# Designing a minibinder against a ComF family protein

An arginine stands out on this ComF family protein from Fructilactobacillus: a loop, a strand and a helix of the 64-residue starting binder all meet it. Every structure and binding effect described here is computed, and none has been measured.

Target sequence: MKSFKLINQSLYSYDGVIKEYIDRYKFQGDYRLRKLVATQITELIKKYEVVVPIPINQVTMGVRKFNQVTGWLEEVNYTMVLTAKPKLKAQFQKNRSERLQTQQPFAMNEKYVEMIKQKQICLVDDIYTTGTTLHHAAQLLLDNGAQSVRSITLAR

Starting binder: NSKHNFEIEWRFFYEEPGDPDSLMFQVFILSEKTGAILYASEPFKEAKKALKAGLRIYEEWLNR

A model of the two together, with the target as the first chain:
């Protein structure tokens, strides 16, 4: 893993209002709530050449029925440059922390590898916590020739 | 089914074009079919207050 610092900008601190929004929108699956924050996200990402939402895996899509990030981006020409790998089954989890330190959760979508070269990339996700997921995504994009990667999230 | 044919969205606007200090935020209920405004909140000076109001307005609209 290359050593770099990912620059993140969030719209809000993660507090009671944001928690209520996320609980209803993301976890209760209320898709109609996407437009309460979509304009704010869209205004921040306008200045980037390529907008890359963080993907959800097929298991999560089956349960949630939509990607909470792309729900905000209906008016944006975004690109699903990354795909999410299936999570490992939890057998033999004694060494899980060691595996997670080196395991890349994303893969490049081969269709879009050339699109990101020498581009300023904006990763979009919902909540910045430790930044580990966003850092893995950014590392993959930089390794494949992106000029720079920054992230935008609803909150942290 | 028809009483749930609406969208809720948050918008911003400037009361005075070209003046960044005139930035305001407002929540709208729109007809899903026509895009007509069915309800508009008061404007807010703070984005998060508009978001909080939006969650309340959405719940009220769902229950009526």
């Amino acid at each position: 893993m290359k050593s770099f610092k990912l620059i993140n900008q969030s719209l809000y601190s993660y507090d009671g209002v944001i928690k209520e929004y996320i609980d209803r929108y993301k976890f209760q699956g209320d898709y109609r709530l996407r437009k309460l924050v979509a304009t704010q996200i869209t205004e921040l990402i306008k200045k980037y050449e390529v907008v890359v939402p963080i993907p959800i895996n097929q298991v999560t899509m089956g349960v949630r029925k939509f990607n909470q990030v792309t729900g905000w981006l209906e008016e944006v020409n975004y690109t699903m440059v990354l795909t999410a790998k299936p999570k490992l089954k939890a057998q033999f989890q004694k060494n899980r922390s060691e595996r997670l330190q080196t395991q890349q959760p994303f893969a490049m979508n081969e269709k879009y590898v050339e699109m990101i070269k020498q581009k300023q990339i904006c990763l979009v996700d919902d909540i910045y916590t430790t930044g580990t997921t966003l850092h893995h995504a950014a590392q993959l994009l930089l390794d494949n020739g992106a000029q720079s990667v920054r992230s935008i999230t609803l909150a942290r | 089914n028809s009483k749930h044919n609406f969208e809720i969205e948050w918008r911003f606007f400037y009361e005075e074009p070209g003046d960044p200090d005139s930035l305001m935020f407002q929540v709208f209920i729109l007809s899903e079919k026509t895009g007509a405004i069915l309800y508009a909140s008061e404007p807010f000076k703070e984005a998060k207050k508009a978001l909080k109001a939006g969650l309340r307005i959405y719940e009220e609209w769902l229950n009526r």

That arginine is the target's R32, and the site around it is mostly helical. Each variant is compared with the template, meaning the best design so far. Replacements are always in the binder.

## The helix and strand around the target's L36

What does G54P do in the binder's helix? The calculation strongly disfavors it. G54 only grazes the target's L36, and with proline there the binder cannot be placed reliably. Proline lacks a backbone NH and constrains the chain, so it probably distorts the helix.

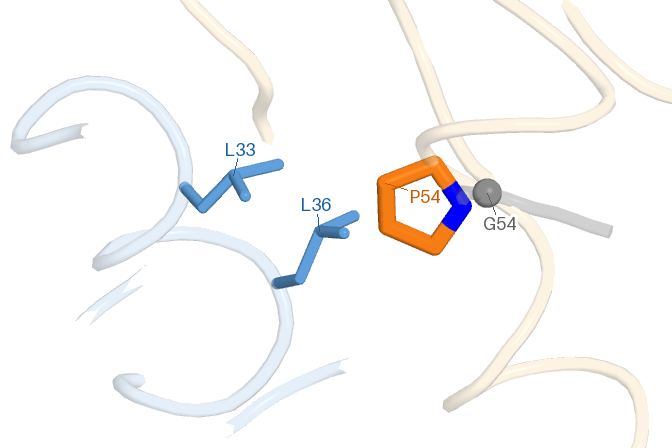
G54P laid onto the template's pose near target L33 and L36, with the old side chain gray, the new one orange and target residues blue. In every panel, a dashed line is a polar contact in that particular model; only those that persist from model to model count as bonds in the text.

How does W10D in the strand fare together with G54L? The predicted effect is large and negative. W10 lies against the target's L36, T39 and Q40 and pairs its backbone with K35. Aspartate touches L36 and hydrogen-bonds to T39, but loses Q40 and the pairing. L54 presses on L36, while contacts with the target's Y12 and D15 loosen. A charge beside L36 or crowding at 54 could each be responsible.

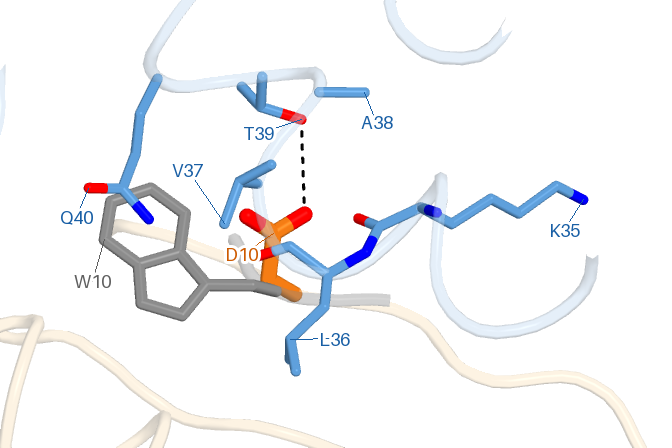
W10D beside target K35, L36, T39 and Q40.

## The charged rim around the target's R24, D30 and R32

What follows from F6V in the strand and E59K in the helix? The prediction hardly moves. Valine keeps the backbone hydrogen bond to the target's R32 but gives up phenylalanine's side-chain contact. Position 59 trades a salt bridge with the target's R24 for one with E20, leaving lysine near R24's like charge. With both charges nearby, either sign may bring a benefit and a cost.

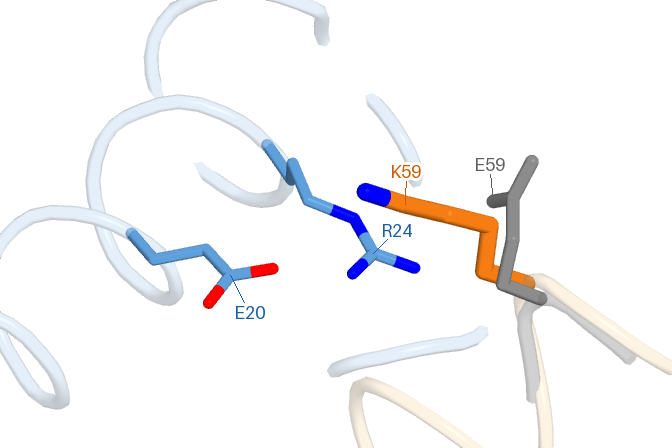
E59K with target E20 and R24.

And the helix pair A47S and Y58Q? This variant is favored by the calculation and becomes the template. A47 simply rests against the target's Y12, whereas serine hydrogen-bonds to it. Y58 bonds to the target's D30 and lies along R32 and L33; glutamine leaves R32, keeps L33, and bonds to both R24 and D30. The binder's K48 also gains a bond to the backbone of S13. Either replacement could account for the gain.

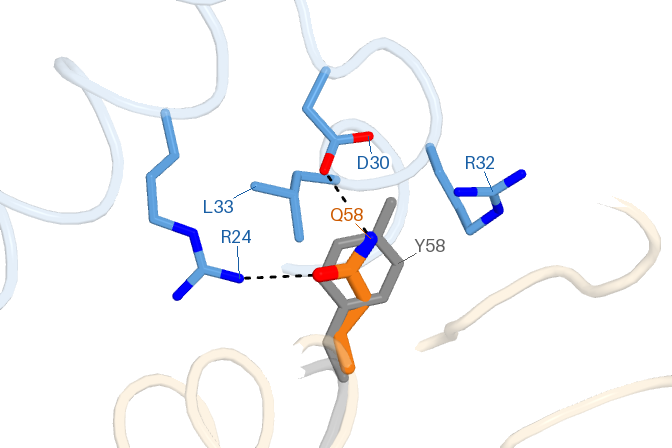
Y58Q among target R24, D30, R32 and L33.

Does E59H matter on this template? The calculation is essentially indifferent. E59 now sits near the target's negative E20, and histidine removes that pairing of like charges while only brushing R24. This rim position seems to contribute little.

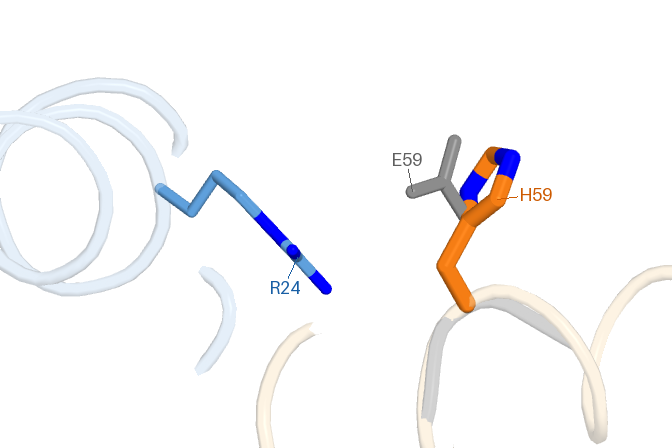
E59H next to target R24.

What if Q58Y restores the tyrosine? The predicted effect is negligible, and Q58 stays. Tyrosine gives up the bond to the target's R24, but bonds to D30 and R32 and covers L33. Since S47 is still present, this suggests that the earlier gain owed more to the serine than to the glutamine.

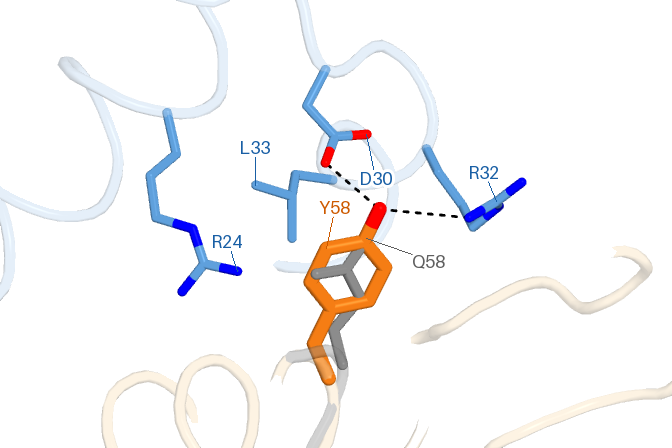
Q58Y with target R24, D30, R32 and L33.

How do F6E and E7D play out in the strand? They are heavily disfavored by the calculation. Glutamate at 6 keeps the backbone bond to the target's R32, but neither lies along it nor forms a salt bridge. The shorter acid at 7 switches its salt bridge from the target's R34 to K35, and the binder's W10 loses its backbone bond to T39. The strand may have shifted, though the contacts do not show which replacement is costly.

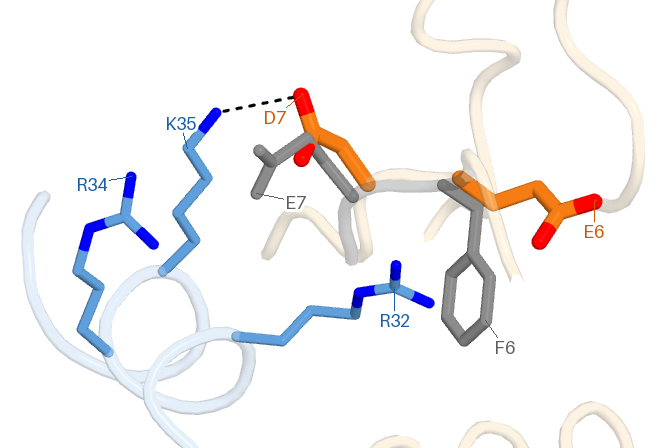
E7D and F6E near target R32, R34 and K35.

## The helix face over the target's V17 and Y21

What becomes of the design with K48Y? It comes out about level in the calculation. Lysine stretches across the target's Y12, V17 and I18, with a salt bridge to D15 and a bond to the backbone of S13. Tyrosine still covers Y12 and V17 and hydrogen-bonds to D15. A nonpolar body with a polar tip appears to serve, even without the charge.

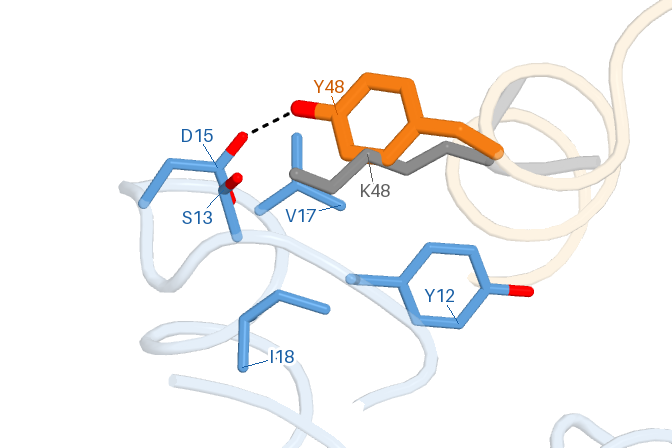
K48Y among target Y12, S13, D15, V17 and I18.

What about L55W, further along the helix? Its predicted effect is strongly negative. Leucine fits among the target's E20, Y21, R24, L33 and L36. Tryptophan reaches V17 and bonds to E20 but leaves L36, and the binder's V27, K48 and L51 each lose a contact. The bulky ring probably unseats the helix, at a cost its new contacts cannot repay.

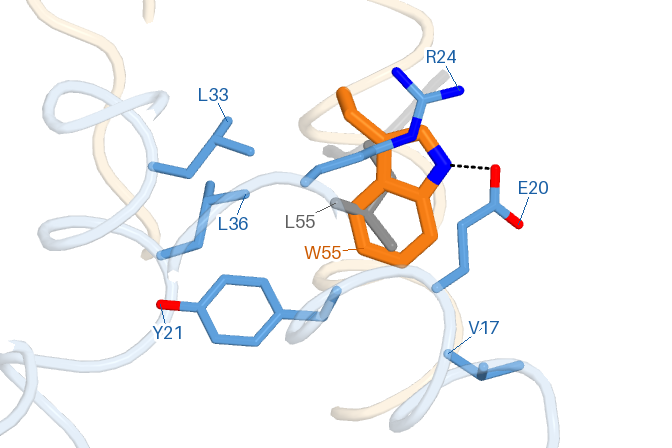
L55W with target V17, E20, Y21, R24, L33 and L36.

Where do F12M in the strand and Q58V in the helix lead? The calculation finds no clear difference. Methionine keeps phenylalanine's contact with the target's T39 but not E43. Valine retains L33 without glutamine's bonds to R24 and D30, so those seem dispensable. The binder's W10 loses its backbone bonds and E7 its salt bridge, perhaps offset by I8 settling against the target's L33 and K35.

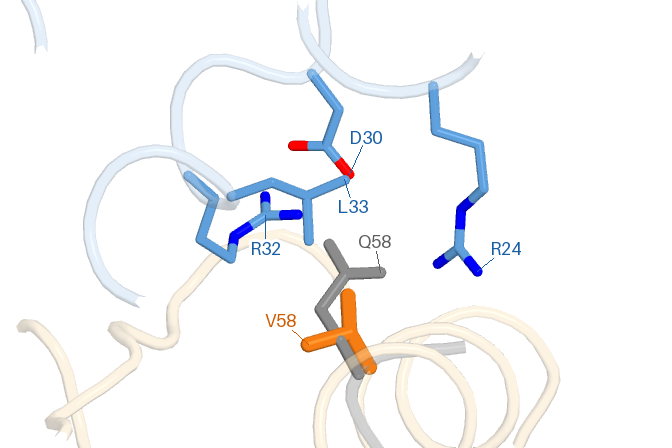
Q58V near target R24, D30, R32 and L33.

## The strand edge and the neighboring helix

What happens with E9M alone? The calculation disfavors it. Both side chains lie against the target's K35, and the binder's E7 moves its salt bridge from R34 to K35. Removing a negative charge near these basic residues may be the cost, but E9 has no salt bridge of its own, so the contacts leave the cause uncertain.

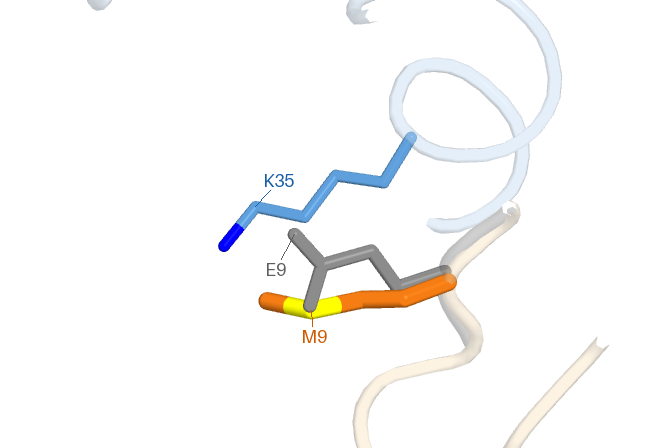
E9M beside target K35.

How is F6W received when paired with L55H? The predicted effect is severely negative, and no dependable binding arrangement emerges. F6 had lain along the target's R32, and L55 against Y21, L33 and L36. A rigid, polar ring at 55 may fit poorly, echoing the tryptophan there, but the larger ring at 6 could also contribute.

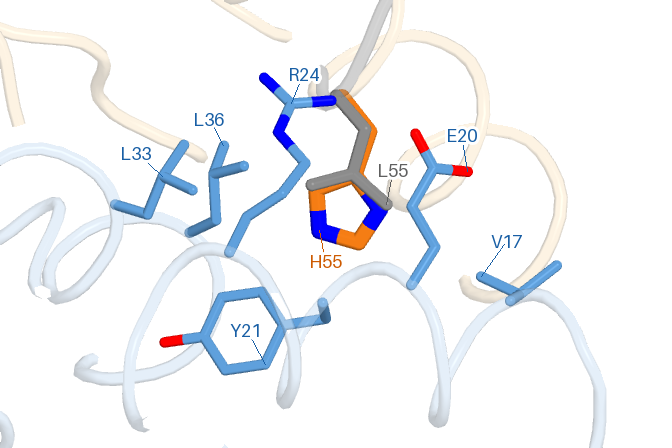
L55H laid onto the template's pose near target E20, Y21, R24, L33 and L36.

And F6Q with L51Y? This pair is sharply disfavored, with the binder's position left uncertain. In the template, helix residue L51 nestles among the target's Y12, V17, L36 and V37. Tyrosine may be too large and polar for that hydrophobic patch, although the effect of glutamine beside R32 cannot be separated out.

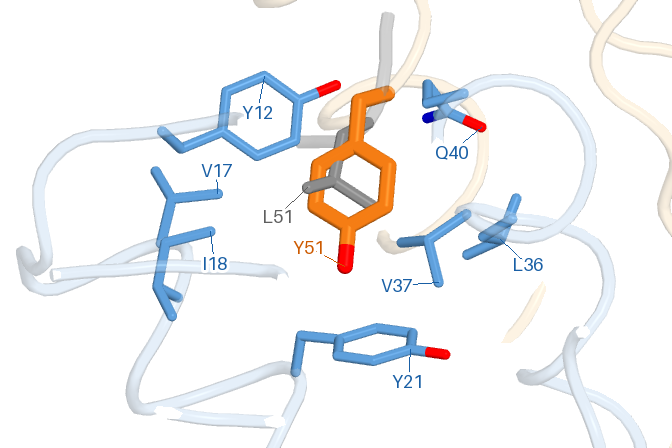
L51Y laid onto the template's pose among target Y12, V17, L36 and V37.

What does L51W do in combination with Q58K? Here the calculation gives a large negative effect and no trustworthy complex. Tryptophan puts still more bulk into leucine's patch, while lysine brings positive charge to a position near the target's R24 and R32. Position 58 has accepted several neutral side chains, so 51 is the likelier cause, but lysine is not tested alone.

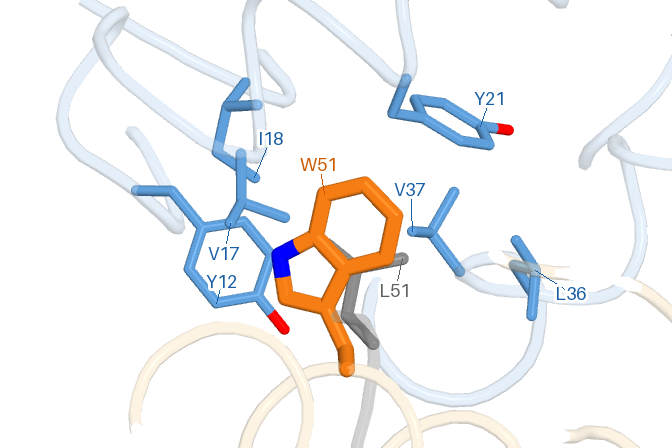
L51W with target Y12, V17, Y21, L36 and V37.

Does F6I by itself make a difference? The predicted effect is close to neutral. Isoleucine lies against the target's R32 as phenylalanine does, though the backbone bond is lost, and the binder's E7 gains a salt bridge to K35. An aromatic ring appears unnecessary here.

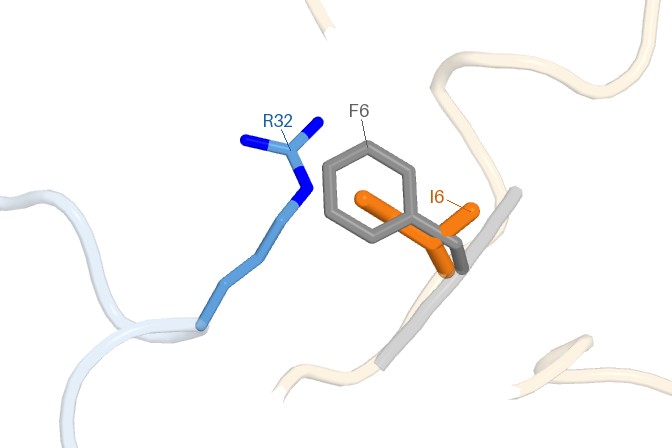
F6I beside target R32.

## The end near the target's Y12, Q40 and E43

What comes of W10Q in the strand? The predicted effect is positive, and this variant becomes the template. Glutamine preserves tryptophan's backbone bonds to the target's K35 and T39 and its contacts with L36 and Q40. It gives up side-chain contact with T39 but adds a hydrogen bond to the backbone of L36. The binder's L51 also reaches Y21, while V27 and L55 leave L36. A neutral amide may suit this spot because it is long enough to lie against the target and can donate a hydrogen bond, unlike the short, charged aspartate.

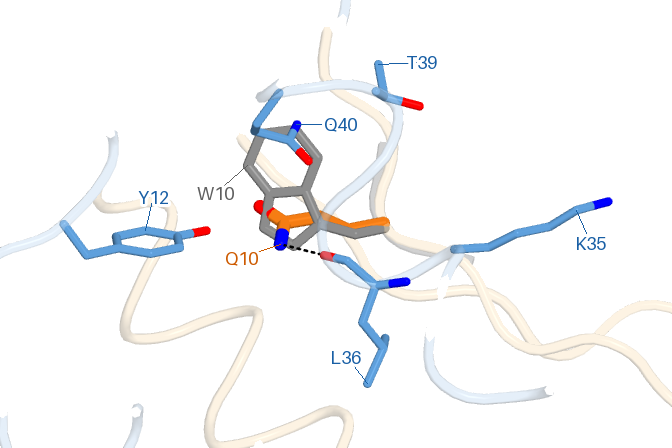
W10Q with target Y12, K35, L36, T39 and Q40.

How does the helix respond to S47A and L62F? The variant is disfavored by the calculation. Alanine still touches the target's Y12 but cannot hydrogen-bond to it, and the binder's L51 loses Y12 as well. Position 62 only skims R32 with either side chain. This fits a useful role for the serine hydroxyl, although L62F may share in the loss.

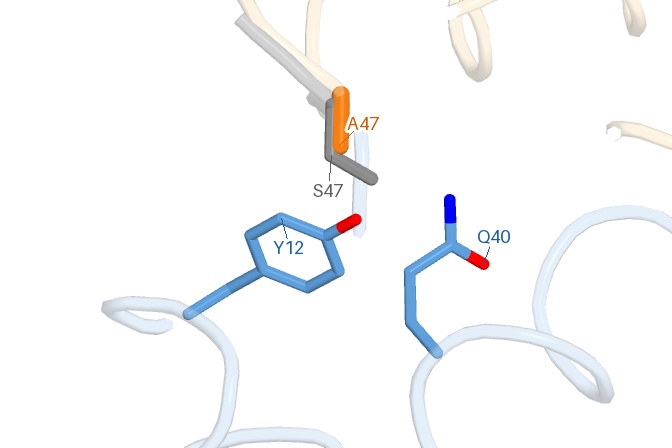
S47A near target Y12 and Q40.

What is the effect of F12K in the strand with K52I in the helix? The prediction turns negative. Lysine at 12 forms a salt bridge with the target's E43 but abandons T39. Isoleucine at 52 touches V17 just as lysine does, while the binder's K48 loses close contact with D15 and V17. The new salt bridge evidently does not compensate, and neither replacement can be singled out.

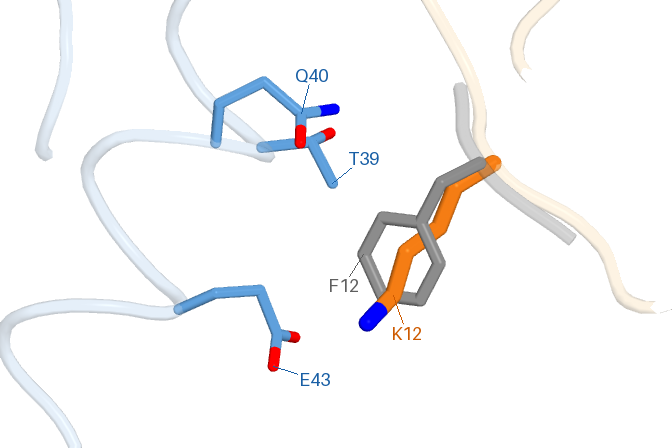
F12K with target T39, Q40 and E43.

## What the target wants from a binder

The best design carries W10Q, A47S and Y58Q. It is favored over the start by the calculation, and its interface is predicted with confidence.

Final binder: NSKHNFEIEQRFFYEEPGDPDSLMFQVFILSEKTGAILYASEPFKESKKALKAGLRIQEEWLNR

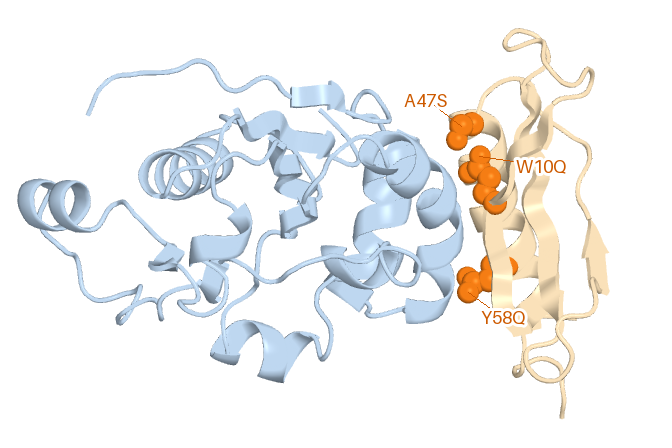
The final complex, with the target pale blue, the binder pale orange and side chains that differ from the start shown as orange spheres.

The predictions favor a helix with leucine at 51, over the target's Y12, V17, L36 and V37, and at 55, against Y21 and L33, with glycine retained at 54. They favor serine at 47 to bond with Y12, on indirect evidence, and a polar-tipped lysine or tyrosine at 48 near D15. In the strand, they favor glutamine at 10 to bond with the backbone of L36, and glutamate over methionine at 9, beside K35.

There is more freedom at the edges. Position 6 accepts phenylalanine, isoleucine or valine beside R32, position 12 phenylalanine or methionine against T39, and position 58 glutamine, tyrosine or valine against L33. Charge at 59 appears to matter little.

The clearest things to avoid are proline at 54 and tryptophan at 55. Large rings at 51, histidine at 55, leucine at 54, aspartate at 7 or 10, and polar residues or tryptophan at 6 also call for caution, though they appear only in strongly disfavored pairs. For this target, the predictions favor a compact hydrophobic center with well-placed neutral hydrogen bonds around it.